The target is a WG repeat-containing protein from an unclassified Methylobacterium, or possibly one domain of it. Its binding site consists largely of loops, with contributions from neighbouring strands and a helix, and mixes aromatic, aliphatic and polar side chains.

Target sequence: MPFDDATGAAGPVGRRRHPTSGAASAARSALIATAVLASHALPARDAEAANFPLACRNVHADLDRYAHCARRDGVMVRIDPAYLARMRFHGGLTEIVVDGVGWLWARLDGLALPVFIYVNGPDPFASGLVRAWHAGKVAFYDRRLRRVLTTAYDWSFPFNARGEALVCQGCSSDGRVPSSMVGGLWGLIDRRGRIAMPLAEGGQASDRYLNQP

The starting design, a 92-residue minibinder: MTYEERKEFKKEAFKFALKEIKKYGADNEESIKKVAKEVLKELRKKFKKPFSKYTILLMLGIVLNAIEARKDPRFNYQFNPDDYEYYYEEIK

The two are predicted to dock like this:
């Protein structure tokens, strides 16, 4: 199953930023005339643009840049409804790329989850789960983008056909592009996070992960 | 590309990648670029339309994954869309 696995993520791509709430309130000083109105009479669309400071890349239009597309919302991202109207949804989800964040799955209501990257795209759902992050560790989310499994692992590979995911602790990227995960202890978990093979040195977990039924 | 077309494209890209890797190897950057160029040629022939930069970057991700994942199950293929600009410029 070479296409079901391999690529994982070391964490959300790019730094998460809290949206800066900046009001240009100083622009309303003393001018009674039209000039004051210009500074504080911003249309609602300009205010919405300020609320969505991150740009997106349109995967349906050759990665064309769309400014004022998204904002951070804790670990999640909010997508501007005007941008969502351009997207094609499948099963209630669409792919979104956000500058400074990476690849996301986005719901119809505009809530989006940064996920692991897989083969130049967002991590696909395997066994109903997608790889993402919580508190700097691997977490798994369902198709509703709800966190259903929290782990203490530093990395995970996708669930294979047996429903097992290769996981590690103390591992890190070797720094190459493309890279491999090196070091640490390796094990297997099932879809409920139960230990199928305990963390250990050596290749036993990865060997079992690759063996098909 | 529609969702279903992209899904079929991924399957075909991977299939062609395995075929071209057997033919040209993938031991160095030149053979990797050759594999990618040949996969792109086959995909253009099969789908009979031009591909966007994003579609070619998607193909590149699939080719590199096919090369590395067979060697190392711990291969981590994480990148932003722009990470492969070098390869794209070489093969487009």
């Amino acid at each position: 199953m070479p296409f079901d696995d391999a690529t994982g993520a070391a964490g959300p791509v790019g730094r998460r930023r809290h949206p800066t709430s900046g009001a240009a309130s100083a622009a309303r000083s003393a001018l009674i005339a039209t000039a004051v109105l210009a500074s504080h009479a911003l249309p609602a669309r300009d205010a919405e643009a300020a609320n969505f400071p991150l740009a997106c890349r349109n995967v349906h239009a050759d990665l064309d840049r769309y400014a004022h597309c998204a904002r951070r919302d804790g670990v999640m991202v909010r997508i501007d409804p005007a941008y969502l109207a351009r997207m094609r949804f499948h099963g209630g989800l669409t792919e979104i790329v956000v500058d400074g964040v990476g690849w996301l799955w986005a719901r119809l209501d505009g809530l989006a989850l940064p996920v692991f990257i897989y083969v130049n795209g967002p991590d696909p759902f395997a066994s109903g789960l997608v790889r993402a992050w919580h508190a700097g560790k691997v977490a798994f989310y369902d198709r509703r983008l709800r966190r259903v499994l929290t782990t203490a692992y530093d990395w995970s590979f996708p669930f294979n056909a047996r429903g097992e995911a290769l996981v590690c602790q103390g591992c890190s990227s070797d720094g190459r592009v493309p890279s491999s995960m090196v070091g640490g202890l390796w094990g297997l978990i099932d879809r409920r996070g139960r230990i199928a093979m305990p963390l250990a040195e050596g290749g036993q977990a990865s060997d079992r992960y690759l063996n098909q039924p | 590309m529609t969702y279903e077309e992209r899904k079929e494209f991924k399957k075909e890209a991977f299939k062609f990648a395995l075929k071209e890797i057997k033919k040209y190897g993938a031991d160095n950057e030149e053979s990797i670029k050759k594999v990618a160029k040949e996969v792109l040629k086959e995909l253009r022939k099969k789908f009979k339309k031009p591909f966007s930069k994003y579609t070619i970057l998607l193909m590149l991700g699939i080719v590199l994954n096919a090369i590395e994942a067979r060697k190392d199950p711990r291969f981590n293929y994480q990148f932003n869309p722009d990470d492969y600009e070098y390869y794209y410029e070489e093969i487009k």

The structures and effects described here all come from prediction, with no binding measured. Each candidate carries a few mutations in the binder and is compared with the incumbent, the best design so far. Its mutations are kept only if it becomes the new incumbent.

## Candidate 1: L58F, G61E, N65G

All three mutations lie in the binder's third helix. L58 and G61 graze target V119 and N120, while N65 rests against V119. The candidate is predicted to bind much more weakly, and no reliable pose emerges. Added bulk and charge may crowd the target loop, or glycine may loosen the helix.

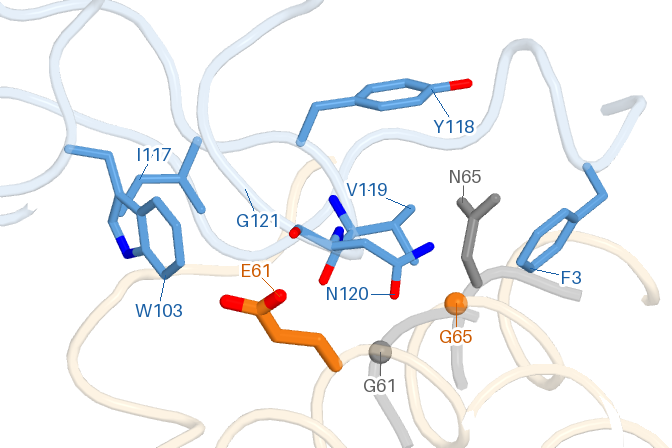
G61E and N65G near target V119 and N120, with old side chains in gray, new ones in orange and target residues in blue. The close-ups each come from a single predicted structure, whose polar contacts are dashed; the text follows the consensus of the predictions, so the two can differ.

## Candidate 2: R74Y, N76F

In the loop after helix 3, R74 lies against target M181 and W186, while N76 touches W155 and M181 and hydrogen-bonds to S179. The modelled interaction is essentially unchanged, so the incumbent stays. Although the pose shifts, both aromatic replacements keep backbone hydrogen bonds to target M181 and S179. Such bonds need no particular side chain, which may explain the tolerance.

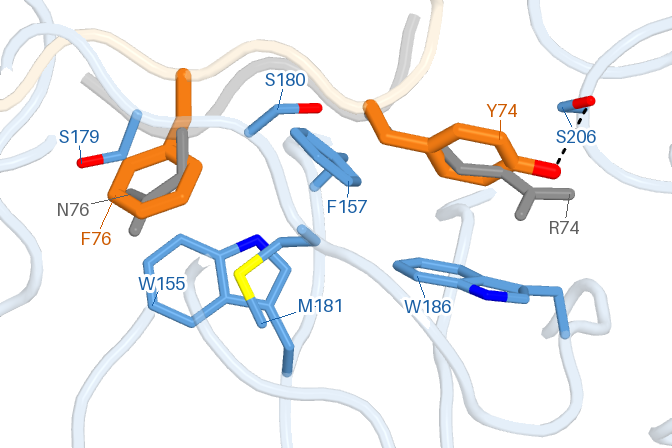
R74Y and N76F among target W155, S179, M181 and W186.

## Candidate 3: N65R, N76K

Long, positive side chains replace N65, which contacts target V119, and N76, which bonds to target S179. This is predicted to destabilize the complex severely, leaving the binder's position uncertain. Both sites have nonpolar neighbours, where burying a charge could be costly.

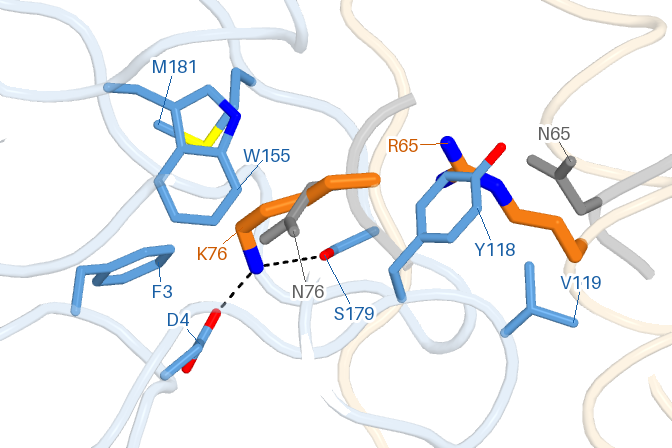
N76K and N65R with target V119, W155, S179 and M181.

## Candidate 4: L58A, F79E

L58 in helix 3 only skims target V119 and N120, whereas the loop residue F79 packs against them. The modelled interaction gets far weaker, with no dependable pose. Trading a ring for a carboxylate probably sacrifices hydrophobic contact, though shortening L58 could also matter.

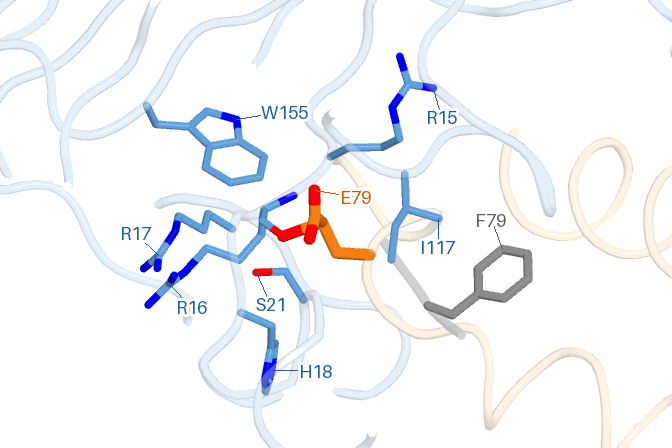
F79E with target R15, R16, R17, I117 and W155.

## Candidate 5: Y54F, F79Y

Y54 in helix 3, against target V59 and L63, loses its hydroxyl, and F79, against target V119 and N120, gains one. The candidate is predicted to bind more weakly and cannot be placed with confidence. At least one site seems sensitive to a single polar group.

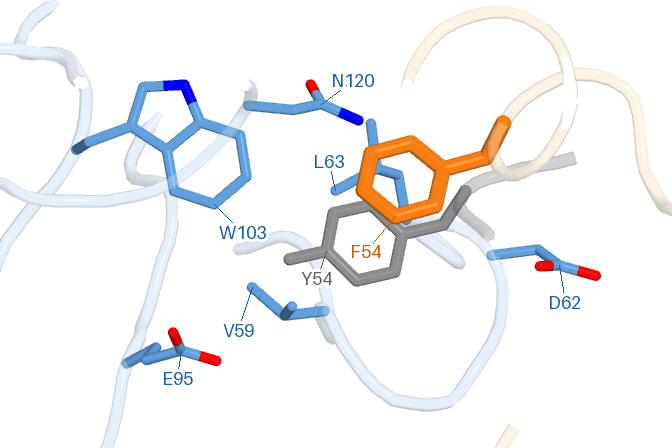
Y54F near target V59, L63, W103 and N120.

## Candidate 6: Y54R, N65G, Q78Y

These mutations replace Y54 on target V59 and L63, N65 on target V119, and the loop residue Q78 on target I117. Much weaker binding is predicted, and the model settles on no clear arrangement. Arginine seems a poor partner for an aliphatic patch, but N65G also appears in candidate 1 and may contribute.

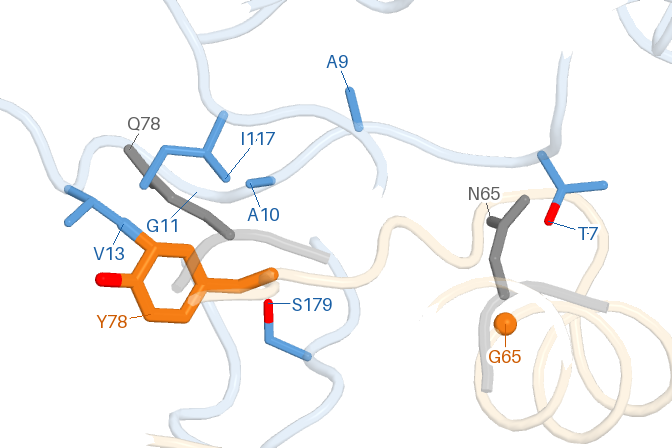
Q78Y and N65G with target T7, A9, I117 and S179.

## Candidate 7: E68M, D82E

Neither E68 in helix 3 nor D82 in helix 4 has a steady contact with the target. The pair is predicted to stabilize the complex, and this candidate becomes the incumbent. M68 just brushes target P178, E82 makes no lasting contact, and some packing elsewhere is lost, so the contacts do not explain the gain.

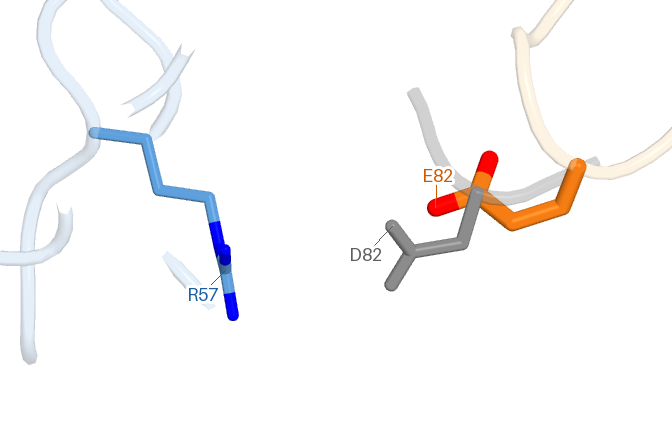
D82E and target R57.

## Candidate 8: G61S, Y84V

G61 sits at the fringe of target V119 and N120, and Y84 in helix 4 has no regular target partner. The modelled interaction gets much weaker. S61 now presses on V119, the pose shifts, and binder N65, Y77 and F79 lose contacts with that valine. Even a small side chain at 61 may push the target loop away, although Y84V could share responsibility.

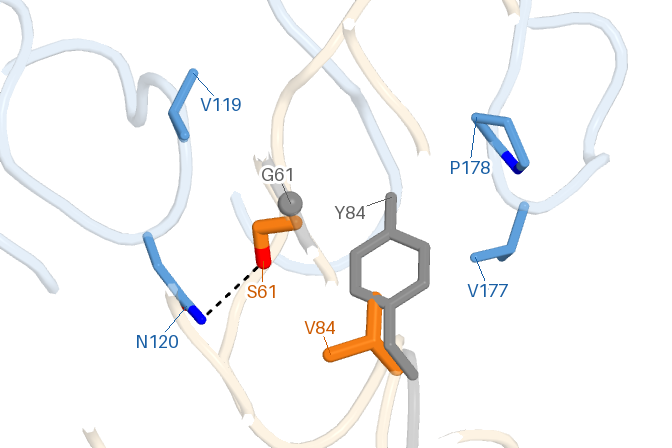
G61S and Y84V with target V119, N120, V177 and P178.

## Candidate 9: P81F, Y86E

Both positions are in helix 4, where P81 touches target N120 and Y86 has no steady target contact. This candidate is predicted to bind more tightly and takes over as incumbent.

F81 reaches target R57, L63, V97 and W103, and its backbone hydrogen-bonds to N120. In the adjusted pose, binder S52 and K53 gain contacts with target A61 and D62. The ring plausibly fills a largely hydrophobic hollow that proline cannot reach, though E86, still out of contact, is not tested separately.

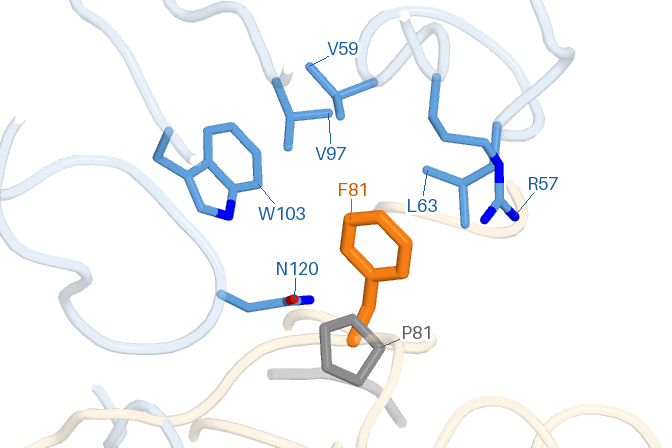
P81F among target R57, L63, V97, W103 and N120.

## Candidate 10: K53N, Q78R

K53 in helix 3 packs against target D62 and L63, close to the like charge of R57. Q78 touches target I117 and W155 and hydrogen-bonds to the I117 backbone. The mutations are predicted to destabilize the complex. N53 gives up L63, R78 loses the hydrogen bond, and the pose moves. These losses appear to outweigh any relief from charge repulsion.

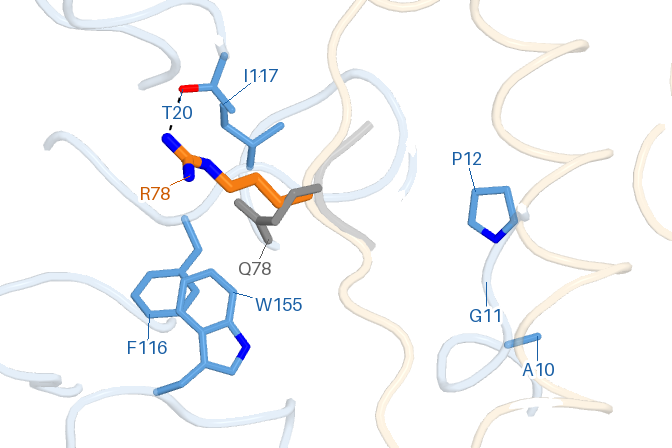
Q78R near target F116, I117 and W155.

## Candidate 11: F75E, Y77R

In the binder's loop, F75 lies on target P178, and Y77 meets target Y118, V119 and F157. A large drop in binding strength is predicted. E75 leaves P178 for S180, and R77 keeps its backbone bond to V119 but loses F157, while distant contacts break as the binder shifts. Charged side chains seem unable to replace rings on these nonpolar surfaces.

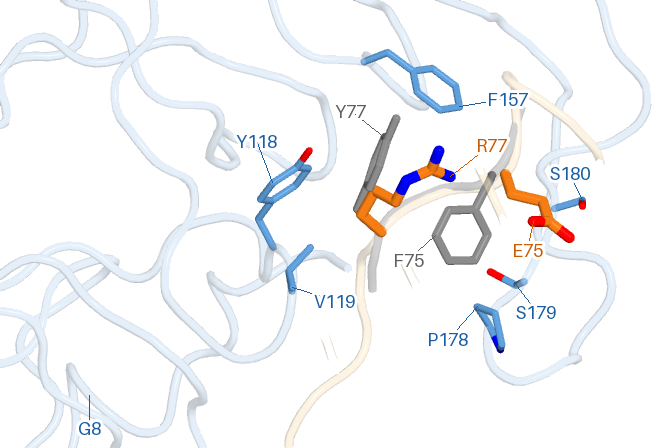
Y77R and F75E with target Y118, V119, F157 and P178.

## Candidate 12: F75E, N76G

The residue on target P178 again becomes glutamate, now alongside glycine in place of N76, which contacts target W155, S179 and M181. The candidate is predicted to bind far more weakly. The pose changes, E75 scarcely reaches the target, and G76 retains only its backbone bond to S179. Backbone pairing alone is apparently not enough here.

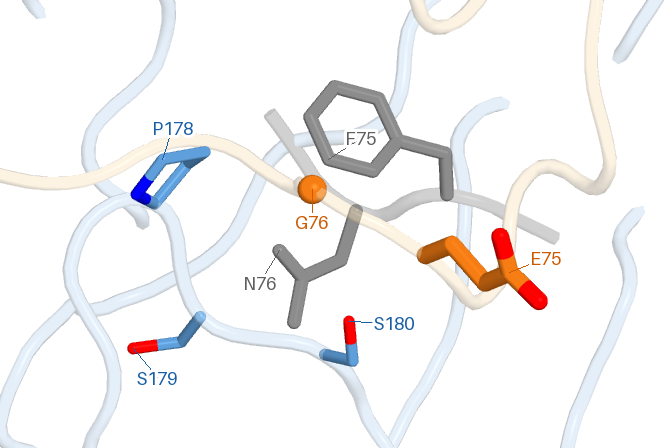
N76G and F75E beside target P178, S179 and S180, with the old binder superimposed on the new pose.

## Candidate 13: R6K, D72F, D83M

R6 in helix 1 forms a salt bridge with target E95, the loop residue D72 hydrogen-bonds to target S180, and D83 in helix 4 touches target V177. The modelled interaction gets stronger, making this the new incumbent.

K6 preserves the salt bridge and M83 stays on V177. F72 only grazes S180, but binder P73 gains a backbone hydrogen bond to it and R74 picks up target F157. Methionine probably suits a valine neighbour better than aspartate does, though no mutation can be credited alone.

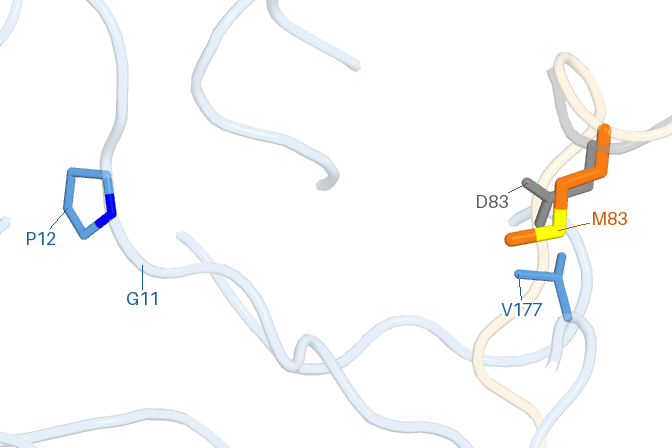
D83M near target G11, P12 and V177.

## Candidate 14: M1Y, E85A

The binder's M1 hydrogen-bonds through its backbone to target R88, and E85 in helix 4 pairs with target R57. The changes are predicted to destabilize the complex greatly. Y1 keeps the backbone bond, but A85 loses contact, and binder N80 leaves target W103 as the pose shifts. The missing salt bridge is the likelier cause.

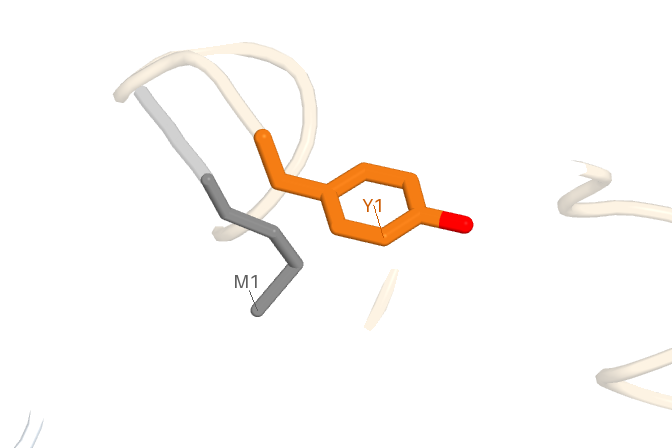
M1Y, with no target residue near enough to be drawn.

## Candidate 15: Q78M, M83F

Q78 hydrogen-bonds to the backbones of target A9 and I117 and packs against T7, G8, I117 and W155, while M83 rests on target V177. The modelled interaction gets weaker. F83 adds target P178, but M78 keeps only W155. Methionine lacks glutamine's amide, and the extra packing at 83 seemingly cannot repay the lost hydrogen bonds.

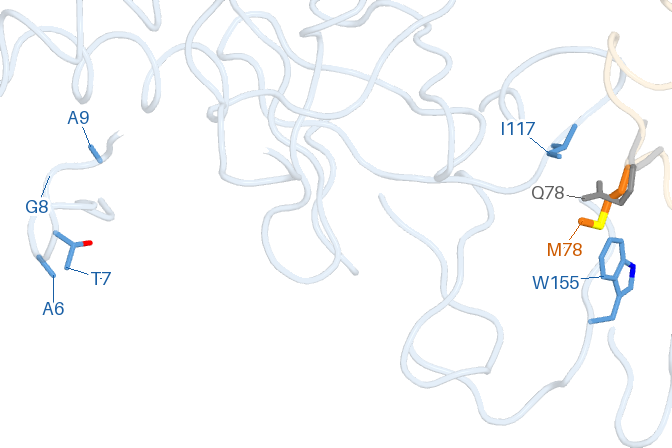
Q78M with target T7, G8, A9, I117 and W155.

## Candidate 16: M68E, F75H, F81I

M68 and F75 both touch target P178, and F81 occupies the hollow around target L63, V97 and W103. This candidate is predicted to bind more weakly. The pose shifts, with E68 gaining a salt bridge to target R176 and H75 a hydrogen bond to the target's S179 backbone. I81, however, retains only L63 and W103, suggesting that the new polar contacts do not make up for a poorly filled hollow.

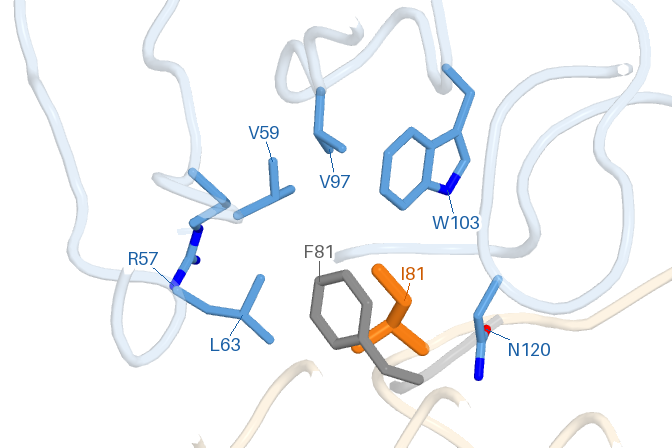
F81I among target R57, L63, V97, W103 and N120.

## Candidate 17: R74W, Y77W

R74 lies against target F157, M181 and W186, and Y77 against target Y118, V119 and F157, each also pairing backbone to backbone. With tryptophan at both positions, the modelled interaction gets far weaker. The binder moves, W74 ends up on target V13, and both backbone pairings disappear. Since tyrosine at 74 is tolerated in candidate 2, the problem is probably the bulk of one or both indoles.

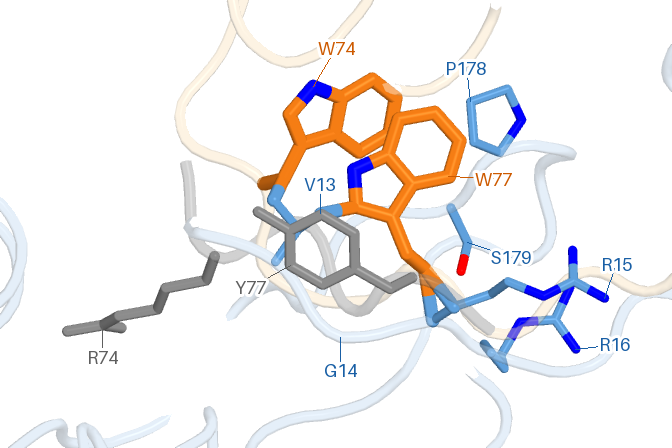
Y77W and R74W with target V13, R15, P178 and S179, with the old binder superimposed on the new pose.

## What the target wants

The best design is candidate 13, which carries R6K, E68M, D72F, P81F, D82E, D83M and Y86E. It has a confidently modelled interface and is predicted to bind much more tightly than the starting design.

Final sequence: MTYEEKKEFKKEAFKFALKEIKKYGADNEESIKKVAKEVLKELRKKFKKPFSKYTILLMLGIVLNAIMARKFPRFNYQFNFEMYEEYYEEIK

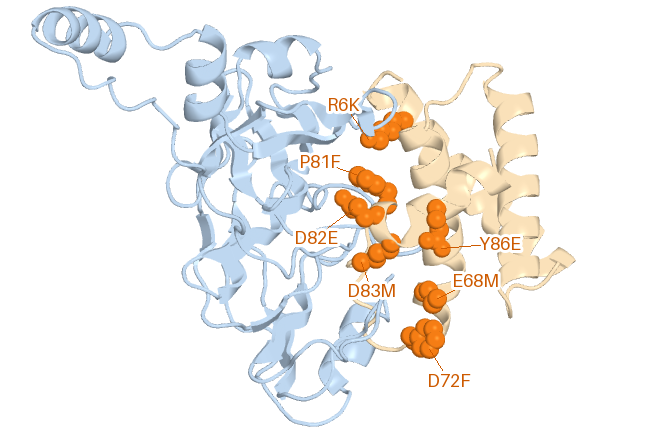
The final complex, with the target in pale blue, the binder in pale orange and side chains that differ from the start as orange spheres.

Because every candidate combines mutations, preferences at single positions are inferences. The predictions favor a binder loop, residues 74 to 79, that pairs with the target's backbone at M181, S179, V119 and N120. Within it they favor F75 on target P178, Y77 and F79 around target V119, and glutamine at 78 for its hydrogen bonds. Positions 74 and 76 accept either the original polar residues or tyrosine and phenylalanine together.

Beyond the loop, the predictions favor phenylalanine at 81 in the hollow by target L63, V97 and W103, with Y54 nearby and methionine at 83 against target V177. Salt bridges flank this core, from binder E85 to target R57 and from binder K6 to target E95.

They disfavor new charges at 75, 76, 77 and 79, glycine at 65 or 76, any side chain at 61, and tryptophan at both 74 and 77.